Editing a nanobody against an IS166 transposase protein

The surface this nanobody covers has two parts: an extended strand near the target's N-terminus, and a neighbouring helical face that mixes hydrophobic and charged side chains. The target is the Transposase C of IS166 homeodomain protein from Microbulbifer, and the sequence used may be a single domain of it. All structures and binding outcomes here are computed, not measured.

Target sequence: MPLQVSSKALDPSEIRCLRRELEQEIAWLQRQQEALADSESENQQSLRRTLDGMIFSRRALLGRMPR

Starting nanobody: EVQLQASGGGLVQAGGSLRLSCAASGSDFFILSMAWYRQSPGKERELVAKSGLITTDVADSVKGRFTISNDAAKNTVDLQMNSLKPEDTAVYYCNARLLQVDGNRVELLDVWGQGTQVTVSS

The two are predicted to dock like this:
């Protein structure tokens, strides 16, 4: 099968829907971080940093998206 | 300029295992989901497993046998296939849905890899 890329520009309602989904994901990630605060192993500190990165990237995406 | 590179297929006996890997390369995109599809001759392409932003979804026919996992730092998704059956024989395709933002324009891209053959002998 040949490689394919297709694209679609999102309309304002699709963008609003996507923004809401990203906000829900950030809230979920924050809850995972709060669960880790009760356990302070080195592996969990590494996971906390990973979750920080995931939250940061999603907030950055939201900041770039039109309203 | 976004490309998906899939690897890991091959020939295996029933009951065996294989691990497929798919990597997205390119610049300035955000991955919403990565997925594996498969297609056998004479049949429609079907979803095998999808890893979204928070959740994963695995087809009933492979649940308990196949596991999808992702590594966001490397933009990769893997499919671990255990307890393989002859019915799993197919070409497996990696798919990614991603966003590119340019000013006020948000584009959703749907990208497909080249497929990799998995053959399970009885």

Numbering is sequential along each chain, with no antibody scheme. In the starting model, binder V106, L108, D110 and W112, in CDR3 and the adjoining framework, form backbone hydrogen bonds with target L10, K8, S6 and Q4 respectively. Side chains from all three CDRs meet the helices. Each candidate is built from and compared with the template, meaning the best design so far, which at first is the starting nanobody.

The first candidate carries L99Q and N104T, and the predicted effect on binding is strongly unfavorable. In the template's CDR3, L99 rests against target L18, while N104 only grazes target P66. The candidate cannot be placed confidently, so its contacts are unknown. A polar amide is plausibly a poor partner for leucine.

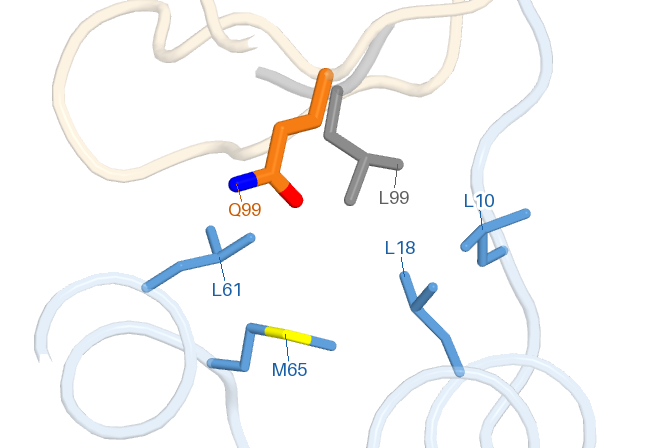
L99Q, laid onto the template's pose near target L10, L18, L61 and M65, with the old side chain gray, the new one orange and target residues blue. The close-ups each come from a single predicted structure, whose polar contacts are dashed; some don't hold up in repeat predictions, and the text doesn't count them.

With F30M and D110E, the binder is predicted to grip the target worse. F30, in CDR1, lies against target S57, R58 and L61, and methionine gives up R58. E110 keeps the backbone bond to target S6. Elsewhere, binder D28 loses its salt bridge to target R64, and binder I54 leaves target W28. A flexible chain may cover this helix less well than a flat ring.

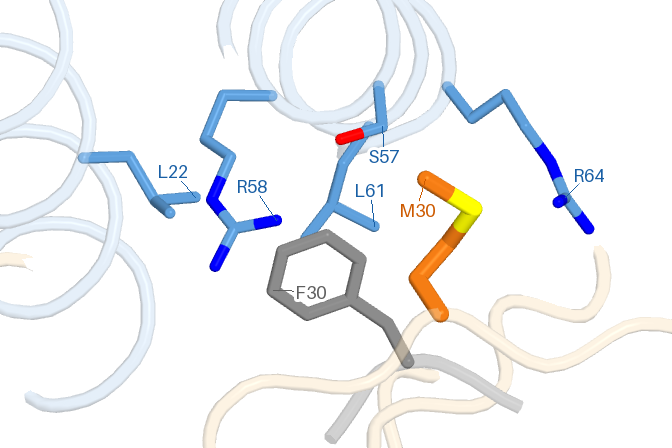
F30M beside target S57, R58, L61 and R64.

Judged against the template, the modelled hold of the D28S and F30W candidate is looser. Serine cannot make the salt bridge to target R64. Tryptophan keeps target S57 and L61, hydrogen bonds to the S57 backbone and reaches R64, but loses R58. The new contacts apparently do not repay what the two edits remove.

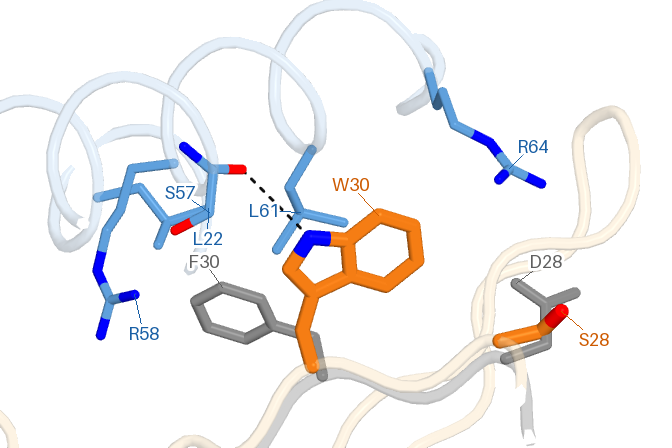
F30W and D28S with target S57, R58, L61 and R64.

For L99K with N104I, predicted affinity falls sharply. No reliable bound arrangement emerges to replace the one in which binder L99 meets target L18. Burying a charge beside leucine is usually costly, which makes lysine the likelier cause, although N104I may contribute.

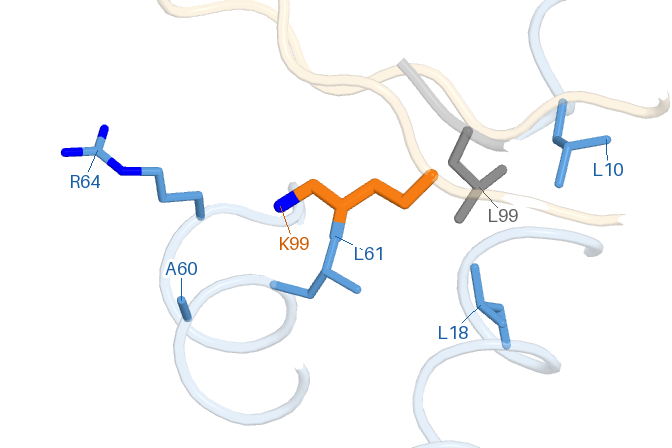
L99K among target L10, L18, L61 and R64.

F30M returns, now with D110T, and the computed verdict is unfavorable. Of the ring's target partners, methionine retains only L61, and the salt bridge from binder D28 disappears again. T110 still bonds to the backbone of target S6. Both F30M candidates preserve that strand bond, which points tentatively to the missing ring.

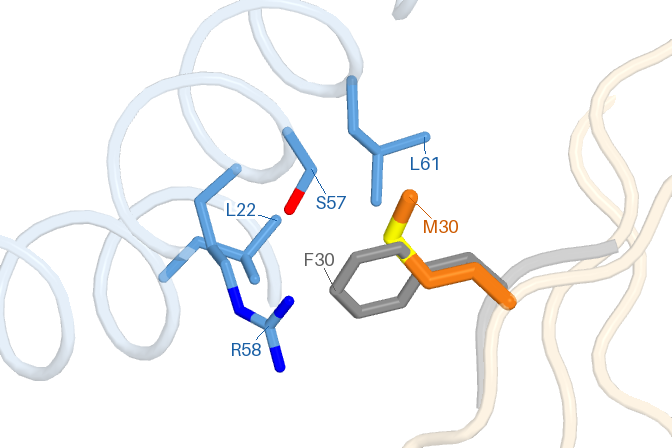
F30M near target L22, S57, R58 and L61.

With F30Y and V106M, the binder is expected to grip far worse. In the template, V106 bonds to the backbone of target L10 and nestles among L10, I15 and P66. The candidate has no dependable placement. Methionine may be too long for that niche, or the added hydroxyl may disturb the ring's seat by target L61.

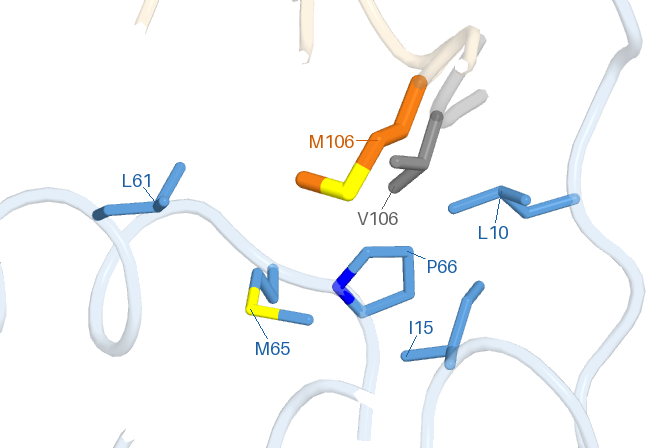
V106M with target L10, I15, M65 and P66.

Against the template, the predicted hold of the L53A and V106G candidate is much looser. L53, in CDR2, ordinarily leans on target E25, and V106 fills the space by target I15. The model finds no convincing complex. Both edits strip away hydrophobic surface, and glycine may also slacken the backbone where it pairs with the target.

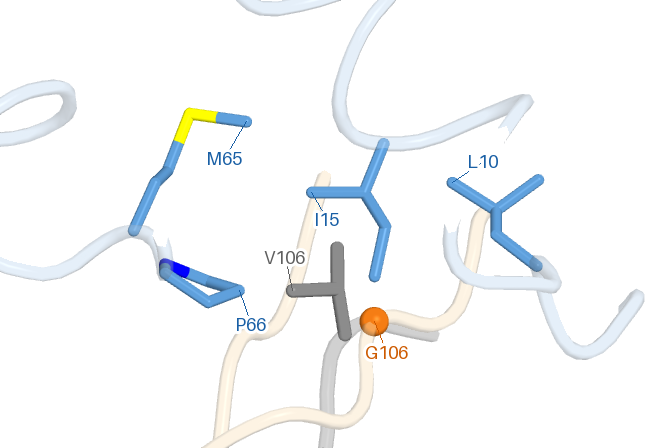
V106G beside target L10, I15, M65 and P66.

For L99Y with D110W, computed affinity drops steeply. Large rings replace the leucine touching target L18 and the aspartate paired with target S6, and the binder's position becomes uncertain. Crowding is a reasonable guess, but there are no trustworthy new contacts to confirm it.

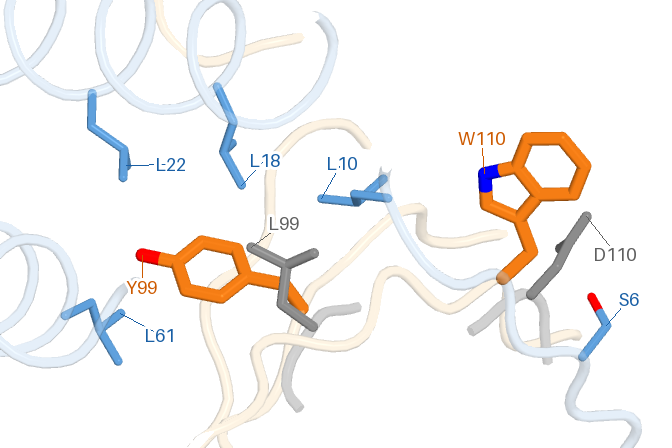
L99Y and D110W with target S6, L10, L18 and L61.

The next candidate combines L32H and I54R, and the predicted effect is favorable. In CDR1, L32 hardly reaches target L18, whereas histidine sits against target E21 and hydrogen bonds to it. In CDR2, R54 keeps target W28 and exchanges E25 for Q24. Polar groups plausibly suit this glutamate-bearing helix, and arginine can lie well against an aromatic ring. Binder L53 also gains target W28 and L29, and binder V106 gains target M65.

Binder V111 leaves target V5 and the D28 salt bridge is lost, so neither contact appears essential. The edits cannot be credited separately, and both enter the new template.

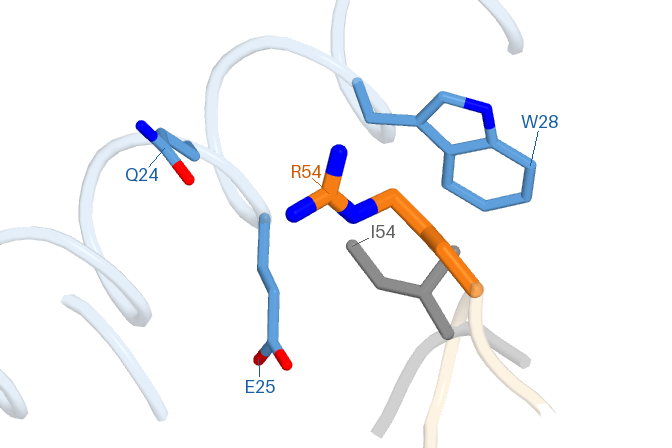
I54R with target Q24, E25 and W28.

With L99M and R105L, the binder is predicted to grip worse than this new template. Methionine keeps target L18 and adds L22, L61 and M65, while binder position 105 skims target A9 before and after. The contacts do not explain the loss, and touching more residues need not mean fitting better.

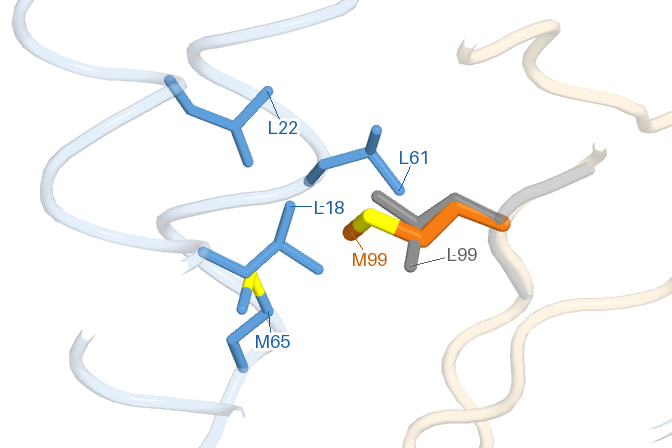
L99M among target L18, L22, L61 and M65.

Judged against the template, the modelled hold of the F30Y and L53Q candidate is far looser. F30 by now touches target L22 as well as S57, R58 and L61. Tyrosine drops S57 and hydrogen bonds to target E25. Glutamine keeps E25 but loses target W28 and L29. That lost hydrophobic packing may outweigh both the new bond and fresh CDR3 contacts with target L61 and K8.

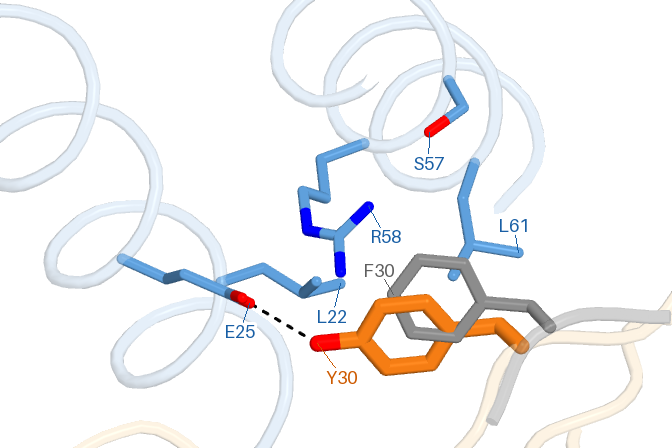
F30Y with target L22, E25, S57, R58 and L61.

For L53K with V106Y, expected affinity falls a long way. The template has L53 against target E25, W28 and L29, and V106 enclosed by target L10, I15, M65 and P66. The candidate settles into no credible complex. A charge at the first site and a bulky ring at the second could each be responsible.

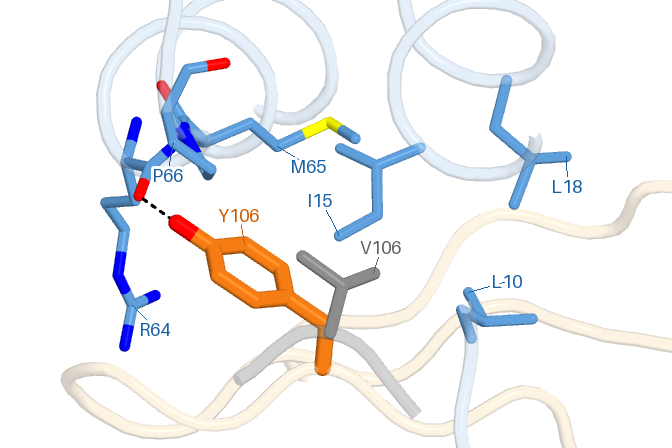
V106Y among target L10, I15, M65 and P66.

R105Y and V106R come next, and the computed call is strongly unfavorable. Where R105 merely brushes target A9, tyrosine lies against target R64 and M65. R106 keeps the backbone bond to target L10 and still touches I15 and P66, but no longer nestles against L10 or M65. Binder V101 also loses target M65, and binder E107 loses target A9. The backbone bond seems insufficient without a compact hydrophobic side chain beside it.

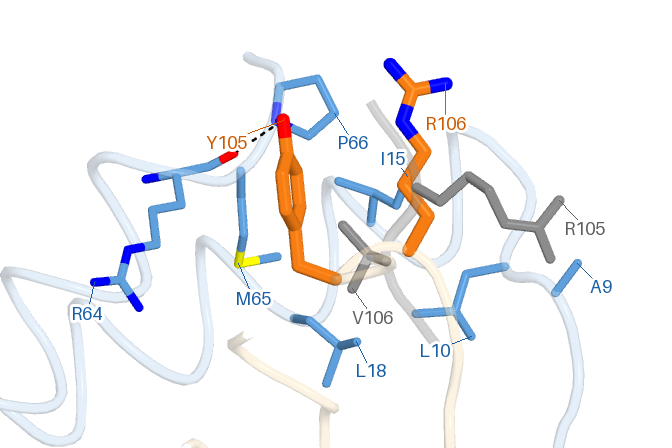
V106R and R105Y with target A9, L10, I15, R64, M65 and P66.

With V101Y and G103W, the binder is predicted to grip much worse. In the template's CDR3, V101 sits against target R64 and M65, and G103 just reaches R64. The model cannot locate the candidate with confidence. Two large rings may not fit here, or the loop may need glycine's flexibility.

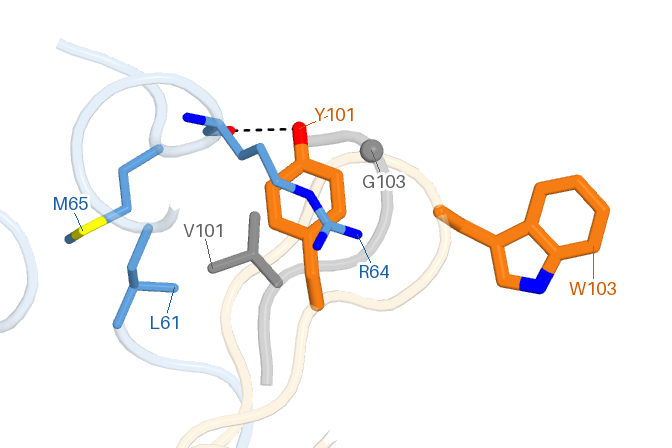
V101Y and G103W near target L61, R64 and M65.

Compared with the template, the predicted hold of the L99I and N104G candidate is firmer. Isoleucine keeps target L18 and adds L61, which binder V101 now reaches too. G104, like the asparagine before it, only grazes target P66. Moving the side-chain branch may improve the fit between the target's leucines, while glycine may ease the loop's turn. Neither effect is isolated, and both edits pass into the template.

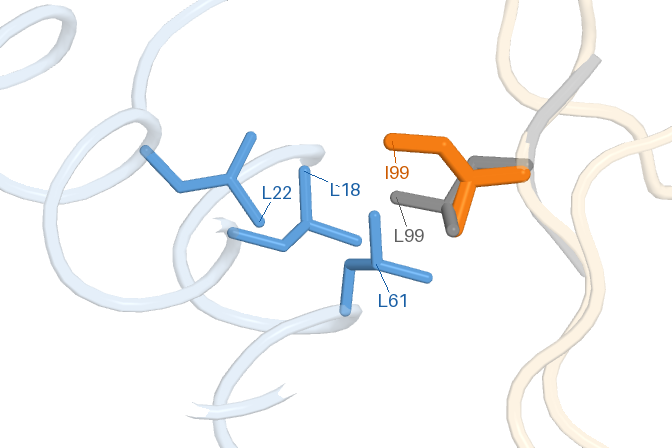
L99I with target L18, L22 and L61.

For R97L with D110N, predicted affinity stays level. Binder position 97 has no lasting target contact in either form, and N110 preserves the bond to target S6, as one might expect of a backbone interaction. Elsewhere, binder V111 and Q114 gain target V5 and M1, while binder R54 and V101 lose target Q24 and L61. The template is unchanged.

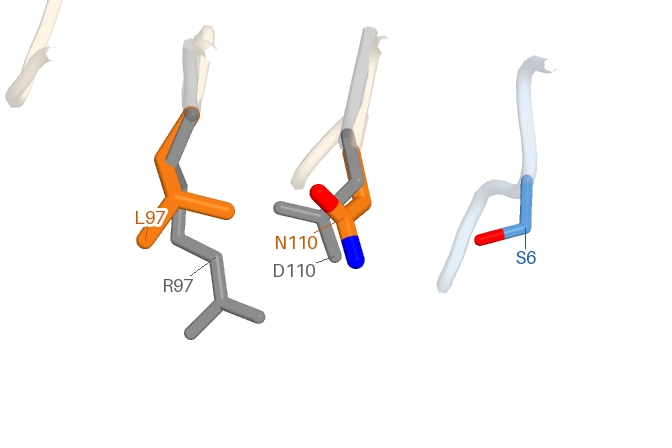
D110N and R97L with target S6.

L108I is paired with L109I, and the computed effect is neutral. I108 retains the backbone bond to target K8 and the contact with L10. L109 lies against target V5 and S7, whereas isoleucine only skims that stretch. Close packing at binder position 109 may matter little, and neither edit is kept.

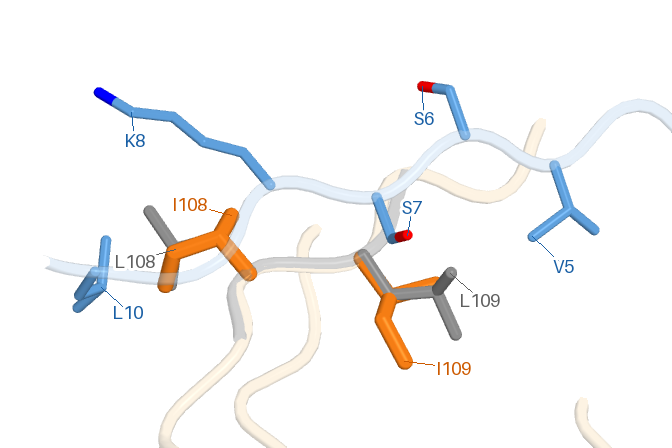
L108I and L109I along target V5, S6, S7, K8 and L10.

With L109I and V111Y, the binder is expected to grip about the same. I109 again draws back from target V5 and S7, while binder position 111 switches from target L3 to V5. This end of the strand seems to have room for a ring, but the template stays as it is.

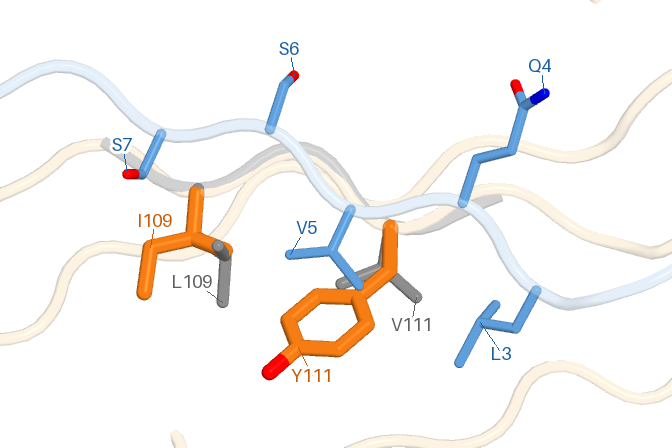
L109I and V111Y along target L3, Q4, V5, S6 and S7.

Judged against the template, the modelled hold of the F30G and V101D candidate is far looser. Glycine removes the ring that covers target L22, S57, R58 and L61. Aspartate replaces a valine that touches target L61, R64 and M65 and makes a backbone hydrogen bond to R64. No reliable complex results, suggesting that any attraction to the arginine cannot make up for the lost hydrophobic surface.

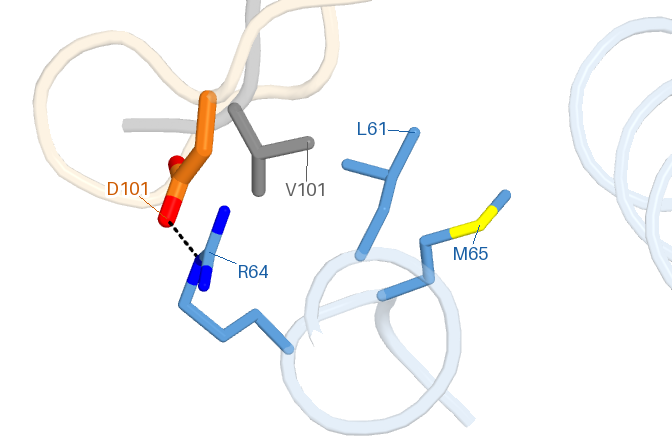
V101D beside target L61, R64 and M65.

The best design overall carries L32H, I54R, L99I and N104G. It is predicted to bind far better than the starting nanobody, with moderate confidence in the modelled interface.

Final nanobody: EVQLQASGGGLVQAGGSLRLSCAASGSDFFIHSMAWYRQSPGKERELVAKSGLRTTDVADSVKGRFTISNDAAKNTVDLQMNSLKPEDTAVYYCNARLIQVDGGRVELLDVWGQGTQVTVSS

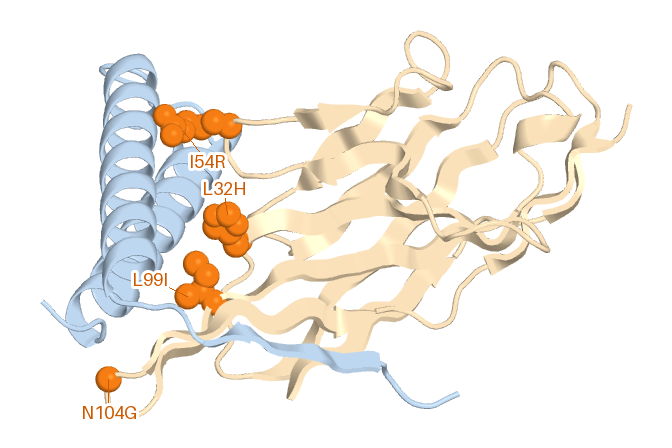
The final complex, with the target pale blue, the binder pale orange and side chains that differ from the start as orange spheres.

Because every edit comes with a partner, preferences at single positions remain inferences. The predictions favor a binder whose positions 106, 108, 110 and 112 pair through the backbone with the target's N-terminal segment, with some freedom of side chain from 108 to 111. Toward the helices, they favor phenylalanine at binder position 30, leucine at 53, and compact branched residues in CDR3: isoleucine at 99, accompanied by glycine at 104, and valines at 101 and 106. Facing target E21, Q24 and W28, they favor histidine at 32 together with arginine at 54.

The predictions argue against charged or polar replacements at binder positions 53, 99, 101 and 106, and against methionine or large rings where CDR3 meets the hydrophobic patch around target I15, L18, L61 and M65. They also disfavor trimming binder L53 and V106, and every replacement tried for binder F30.